# Fitting a minibinder to an HD domain protein

An oily patch bordered by polar and charged groups poses a double problem. A binder must cover the patch closely enough to exclude water, without stranding any polar group that needs a partner. This site, on an HD domain-containing protein from Bacillaceae, is such a surface, formed by helices and an adjoining loop.

Target sequence: MSVIQKAISFAAKAHKNQYRKSTDIPYITHPFAVGMLLQEAKCTDAVVAAGILHDTIEDTSTTFEELTEHFGVQIANLVRVASEHDKSLPWSQRKQHTIDMLKDAN

Starting binder sequence: MEDYLIIVKATKALVRELIKKGSKERAKEYRKVLKKLDKLEAAIEAGEVSSKQAKVNLGSLTIFAVSQYEEENQ

Computed backbone of the complex, before any changes:
Amino acid sequence: MSVIQKAISFAAKAHKNQYRKSTDIPYITHPFAVGMLLQEAKCTDAVVAAGILHDTIEDTSTTFEELTEHFGVQIANLVRVASEHDKSLPWSQRKQHTIDMLKDAN
Amino acid sequence: MEDYLIIVKATKALVRELIKKGSKERAKEYRKVLKKLDKLEAAIEAGEVSSKQAKVNLGSLTIFAVSQYEEENQ
């Protein structure tokens, strides 16, 4: 199973029963869309995986240690960096900011 | 493939919300997207698409739906 597929599976489980505020729309649509945008932008598989996972630490019970165990320290660090920068911006800006940050972080 | 079923169902929920809140003209477009999602869901359930095909097709539809949702809620 590829690292991207593992990230999709992990995020789908981690965000289970989470919804967009005041809706019945499952939250998973957001991180999945971010990951697929990163893939369209030709980012590495590690960056794509980090995009899919980027809200898991902040919005679920997922820990940095758990991500490191499943995906390695590189991906876990990318997730932590992406989590720290996204909260104050509109989604379209957060999307582009997340893409830019992950490309620059290497 | 179960993860893609979870995500296709989630994207359908998002598109249904777009239909509910959109203009009559935009809702017509969103119903076409919902039909594409129904077809993709059925193909996934039948084992008729690869994981790669499911990811690409669902990815495109989900990017579209999420982008439309954020645009309409700004």

The 74-residue minibinder meets the target with its first and third helices. Each variant makes one swap in the working design, the best so far, and is compared with it. All structures and effects on binding here are computed judgments of a modelled interface, not measurements.

## Leu14→Phe

Q: Would Leu14→Phe, in the first helix, strengthen the binder's predicted grip?

A: No, the predicted grip is much weaker. Leucine lies against the target's Ile25 and Thr29. Phenylalanine keeps both and reaches Arg20, but the binder's Tyr69 loses Arg20 and its Val66 loses Thr29 and Ala33. In this setting, the ring may disturb the third helix's seating. Leucine stays.

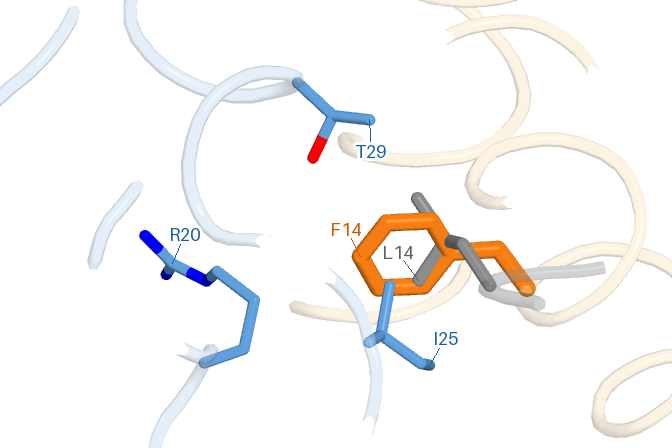
Leu14→Phe beside the target's Arg20, Ile25 and Thr29, with the old side chain gray, the new one orange and target residues blue. Throughout, dashed lines are the polar contacts of just the one model drawn; the text follows the consensus of the predictions, so the two can differ.

## Thr11→Met

Q: Should Thr11→Met, in the first helix, be avoided?

A: Not necessarily; it is predicted to be neutral. Threonine only grazes the target's Thr29, while the longer methionine settles against it. However, the binder's Thr62 trades Thr29 for Ala33, and the hydrogen bond to the target's Gln5 passes from Tyr4 to Ser51. Gains and losses seem to cancel, and threonine remains.

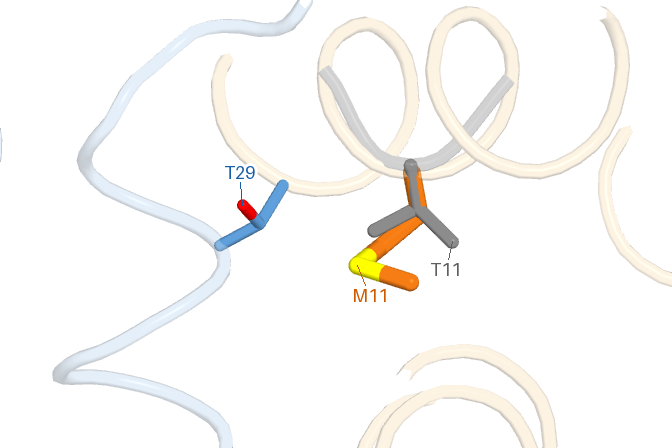
Thr11→Met with the target's Thr29.

## Thr62→Ile

Q: Is predicted binding preserved, improved or reduced following Thr62→Ile, in the third helix?

A: Greatly reduced. Threonine sits against the target's Thr29 and Phe32. Isoleucine adds Ala33, which the binder's neighboring Ile63 then loses. An oilier residue looks suited to this surface, but there may be too little room for it. The swap is dropped.

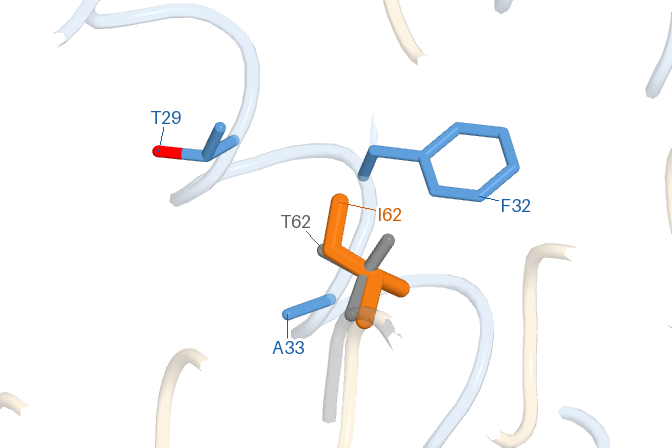
Thr62→Ile with the target's Thr29, Phe32 and Ala33.

## Leu58→Phe

Q: If the Leu58→Phe variant were made, would it lose grip in the model?

A: Yes, a great deal. From the third helix, leucine rests on the target's Phe32. Aromatic rings can pair well, but this variant cannot be placed reliably on the target, so its contacts offer no explanation. Leucine is retained.

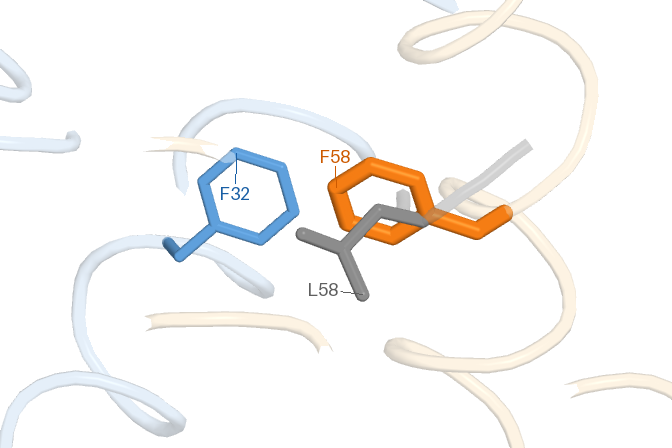
Leu58→Phe with the target's Phe32.

## Ser67→Asn

Q: Would Ser67→Asn, in the third helix, tighten the modelled grip?

A: Yes, it strengthens predicted binding. Serine just brushes the target's Trp91, whereas asparagine's longer amide side chain hydrogen-bonds to Lys95. The binder's Glu70 also moves its salt bridge from Arg20 to Lys95. Giving that lysine both a neutral and a charged partner probably secures this edge. The variant becomes the working design.

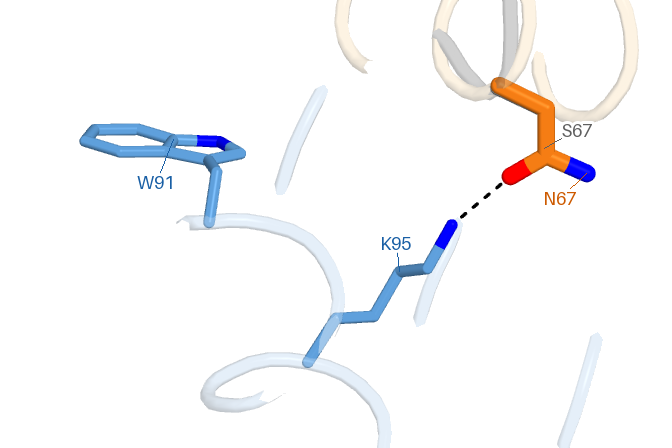
Ser67→Asn with the target's Trp91 and Lys95.

## Leu58→Phe, with Asn67 present

Q: Should Leu58→Phe be avoided in the new working design?

A: Yes, predicted binding drops sharply. The ring touches the target's Phe32, as leucine does, but the binder's Tyr4 loses its hydrogen bond and packing with Gln5, and its Lys55 leaves Ile8. The extra bulk may push nearby contacts apart. Leu58 stays.

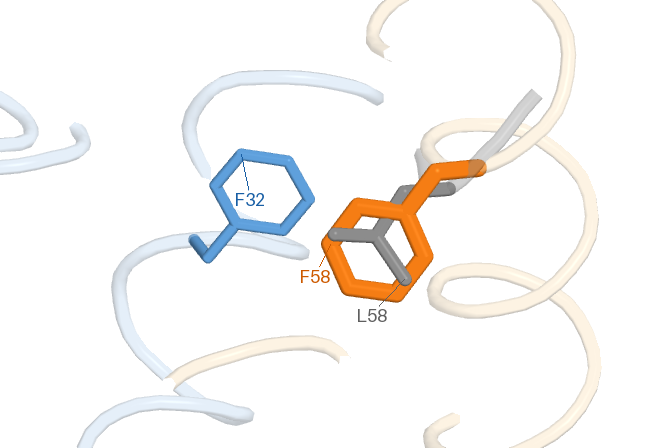
Leu58→Phe in the Asn67 design, with the target's Phe32.

## Leu14→Tyr

Q: Does Leu14→Tyr preserve, improve or reduce computed binding?

A: It reduces it greatly. Tyrosine keeps leucine's contacts with the target's Ile25 and Thr29, and also touches and hydrogen-bonds to Arg20. These contacts do not explain the loss, but they show that an added hydrogen bond is no guarantee of a better design. The swap is set aside.

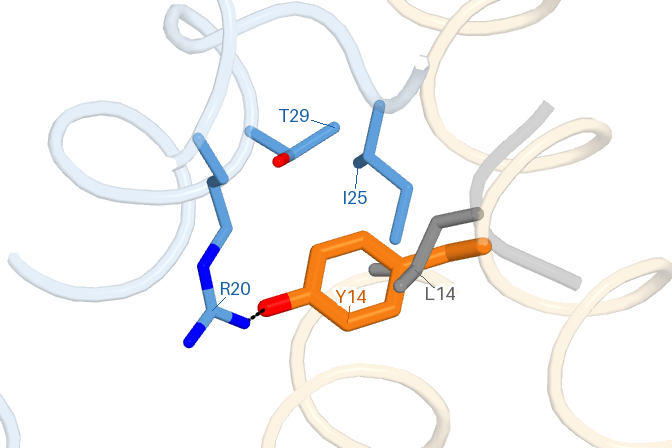
Leu14→Tyr with the target's Arg20, Ile25 and Thr29.

## Glu70→Thr

Q: Would a variant with Glu70→Thr, late in the third helix, be expected to lose grip?

A: Yes, its predicted grip loosens severely, and no dependable bound arrangement emerges. In the working design, glutamate hydrogen-bonds to the target's Trp91, lies along Trp91, Ser92 and Lys95, and forms the salt bridge with Lys95. Short, uncharged threonine presumably cannot replace that reach and charge. Glutamate is kept.

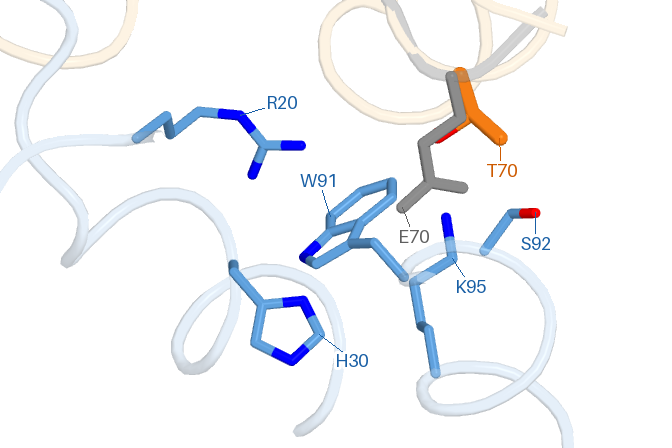
Glu70→Thr near the target's Arg20, Trp91, Ser92 and Lys95.

## Val66→Ile

Q: Would Val66→Ile, in the third helix, strengthen the computed hold?

A: No, predicted binding stays roughly where it was. Valine covers the target's Thr29 and Ala33, and isoleucine extends that coverage to Trp91 and Lys95. There appears to be room for the extra carbon but little reward for it, so valine remains.

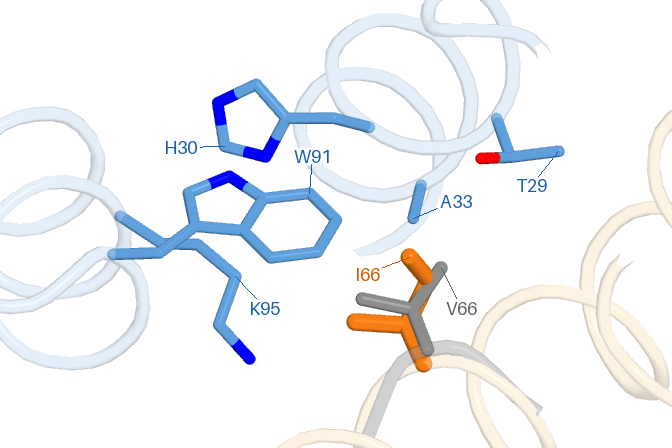
Val66→Ile with the target's Thr29, Ala33, Trp91 and Lys95.

## Ile7→Ala

Q: Is Ile7→Ala, in the first helix, a swap to avoid?

A: Yes, modelled binding falls steeply, and the binder's placement becomes uncertain. Isoleucine nestles against the target's Ile28 and Phe32, in the oily center of the site. Alanine's lone methyl group probably leaves that space unfilled. Isoleucine stays.

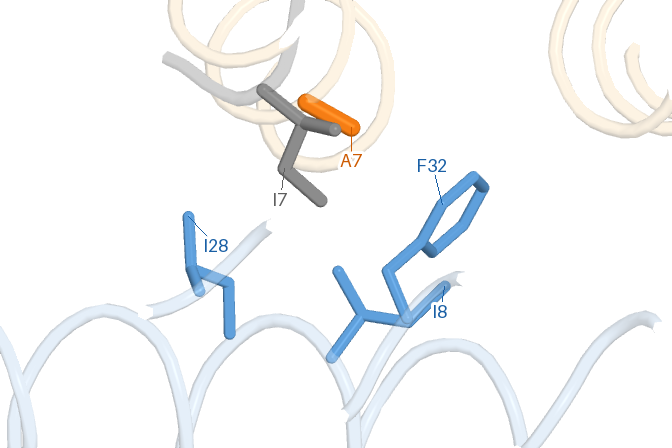
Ile7→Ala with the target's Ile8, Ile28 and Phe32.

## Asp3→Ser

Q: Is predicted binding preserved, improved or reduced following Asp3→Ser, at the start of the first helix?

A: Improved. Aspartate touches and hydrogen-bonds to the target's Ser9. Serine lies against both Ser9 and Ile8, though without that bond in this model, and the binder's Ile6 now meets Ala12. A small, uncharged residue may let the helix settle closer. The gain comes even though the binder's Glu17 nears the target's like-charged Asp24. Ser3 joins the working design.

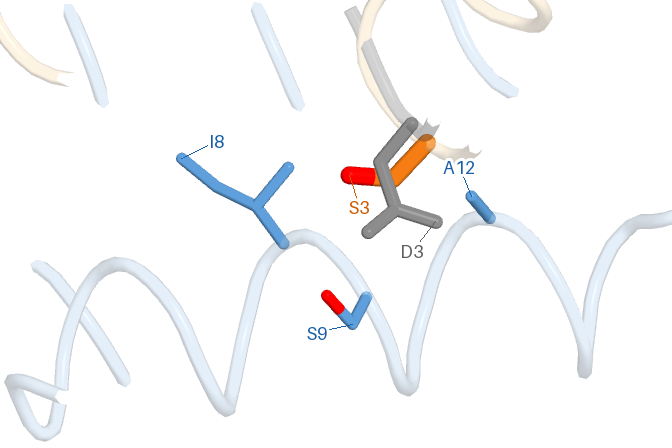
Asp3→Ser with the target's Ile8, Ser9 and Ala12.

## Tyr4→Arg

Q: If Tyr4→Arg were made, in the first helix, would the modelled grip loosen?

A: Yes, drastically, with no trustworthy placement on the target. Tyrosine lies against the target's Gln5 and Ile8 and hydrogen-bonds to Gln5. Arginine can also donate hydrogen bonds, but its flexible, charged chain is probably a poor substitute for a flat ring beside Ile8. Tyrosine is retained.

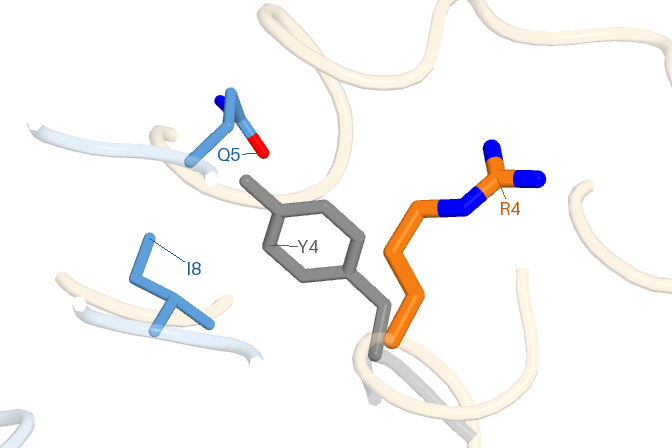
Tyr4→Arg with the target's Gln5 and Ile8, the variant overlaid on the earlier design's pose.

## Lys55→Arg

Q: Would Lys55→Arg, in the third helix, strengthen predicted binding?

A: No, the prediction hardly moves. Lysine lies across the target's Ile8 and Met36. Arginine keeps both, reaches Ile4 and hydrogen-bonds to Gln39. Either residue puts a positive charge beside nonpolar side chains, which may be why the additions bring no clear gain. Lysine stays for now.

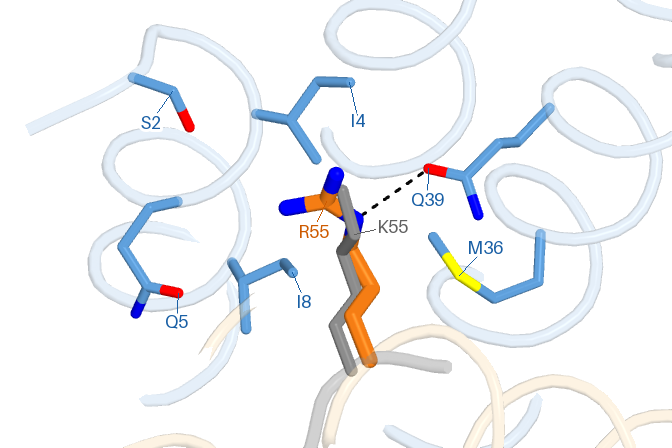
Lys55→Arg with the target's Ile4, Ile8, Met36 and Gln39.

## Leu14→Val

Q: Should Leu14→Val be avoided?

A: Yes, computed binding drops heavily. The binder shifts on the target, and valine meets Leu37 instead of leucine's partners, Ile25 and Thr29. The binder's Tyr4 also loses its packing against Gln5, and its Ala13 leaves Pro26. Valine may be too short to hold this part of the helix in place. The working design is unchanged.

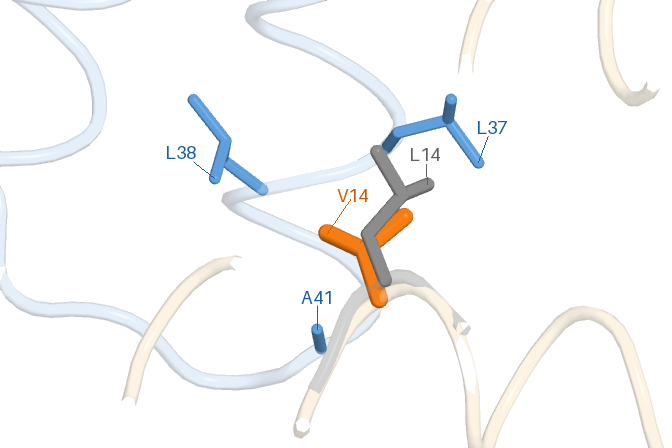
Leu14→Val with the target's Leu37, Leu38 and Ala41, the earlier binder overlaid on the variant's pose.

## Lys55→Leu

Q: Does Lys55→Leu leave modelled binding preserved, improved or reduced?

A: Improved. Leucine keeps lysine's contact with the target's Met36 and trades Ile8 for Phe32. An uncharged, hydrophobic side chain probably suits these neighbors better than lysine or arginine does. The binder's Glu17 also moves away from the target's Asp24, which may help. Leu55 is carried forward.

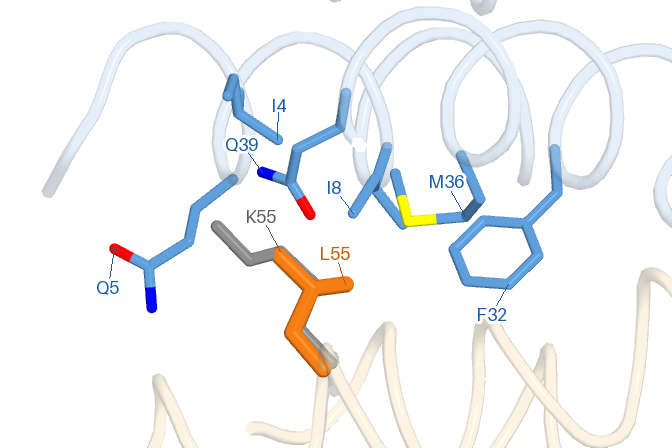
Lys55→Leu with the target's Ile8, Phe32 and Met36.

## Leu14→Phe, with Ser3, Leu55 and Asn67 present

Q: If Leu14→Phe were made in this working design, would it lose predicted grip?

A: No, the predicted grip stays about the same. Phenylalanine meets the target's Ile25 and Thr29, as leucine does, and this time does not reach Arg20. Elsewhere, the binder's Val66 loses Thr29, its Glu70 no longer lies along Lys95, and its Glu17 approaches Asp24. The same swap was costly in the starting design, so its effect seems to depend on the surrounding interface. Leucine is kept.

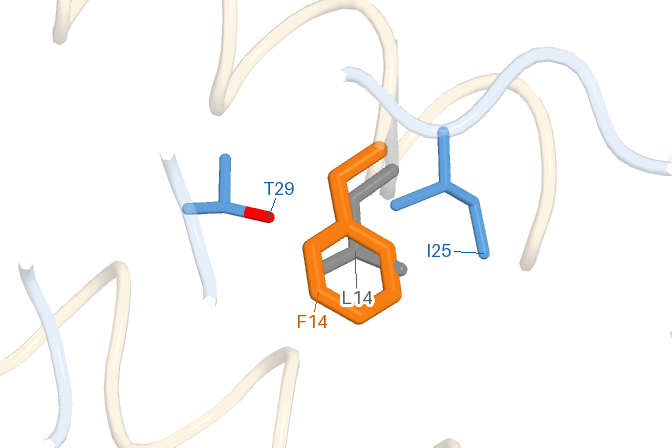
Leu14→Phe with the target's Ile25 and Thr29.

## Tyr69→Phe

Q: Would Tyr69→Phe, late in the third helix, be expected to strengthen the grip?

A: No, modelled binding is essentially level. Both rings rest against the target's Arg20 and Ile25, and phenylalanine also touches Trp91. Since removing the hydroxyl changes little, the ring probably does the work here. Tyrosine remains.

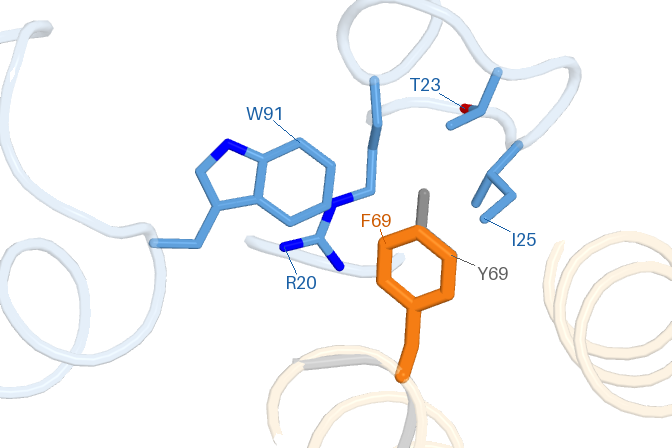
Tyr69→Phe with the target's Arg20, Ile25 and Trp91.

## Thr62→Phe

Q: Should Thr62→Phe be avoided?

A: Yes, predicted binding plunges, and the model finds no convincing way to seat the binder. Threonine fits against the target's Thr29 and Phe32. Together with the isoleucine variant, this suggests that the space is too tight for a larger hydrophobic side chain. Threonine stays.

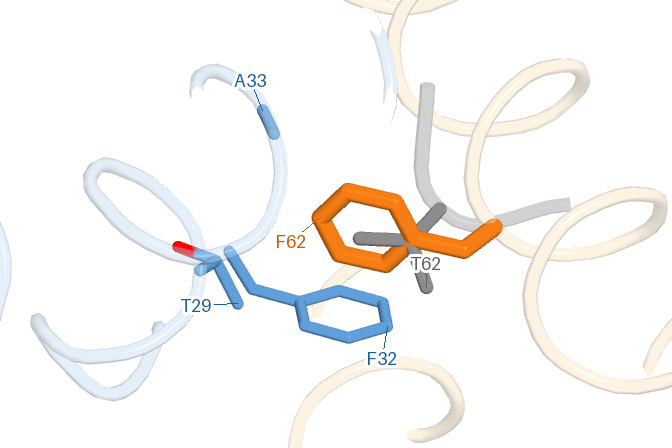
Thr62→Phe with the target's Thr29, Phe32 and Ala33.

## The final design

The best design carries Ser67→Asn, Asp3→Ser and Lys55→Leu. It is predicted to bind far better than the starting design, and its interface is modelled with confidence. In this model, Ser3 does hydrogen-bond to the target's Ser9.

Final binder sequence: MESYLIIVKATKALVRELIKKGSKERAKEYRKVLKKLDKLEAAIEAGEVSSKQALVNLGSLTIFAVNQYEEENQ

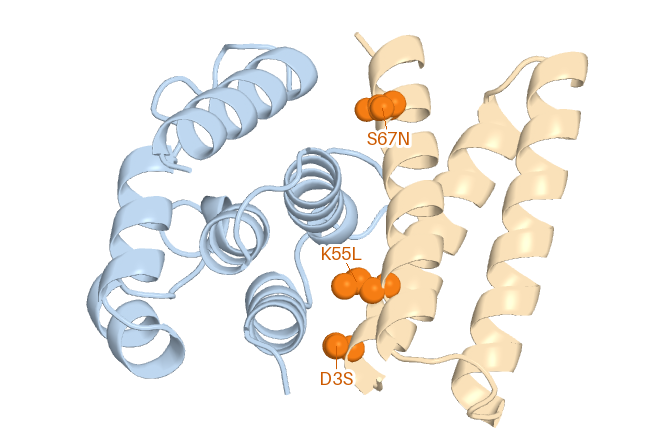
The final complex, with the target pale blue, the binder pale orange and the side chains that differ from the start as orange spheres.

## What this target wants from a binder

Around the target's Ile28, Phe32 and Met36, the predictions favor aliphatic side chains of moderate size: the binder's Ile7, Leu55 and Leu58. Ile63 continues this cover across the target's Ala33 and Leu37, though it was never varied. Binder position 62 does best with the compact threonine, while position 66 accepts valine or isoleucine.

At the target's Gln5, Ile8 and Ser9, the predictions favor the binder's small, neutral Ser3 beside the ring of Tyr4. At the other end, the target's Lys95 is well served by the amide of Asn67 and the negative charge of Glu70. Against the target's loop, either tyrosine or phenylalanine suits binder position 69. Leucine is the dependable choice at 14, where phenylalanine is tolerated only in the final design and tyrosine and valine fare badly.

The predictions argue against enlarging binder positions 58 or 62, trimming Ile7, replacing Tyr4 with arginine, or giving up the reach and charge of Glu70. Extra contacts alone are a poor guide here: the favored swaps appear to match each side chain's size and polarity to its neighbors on the target.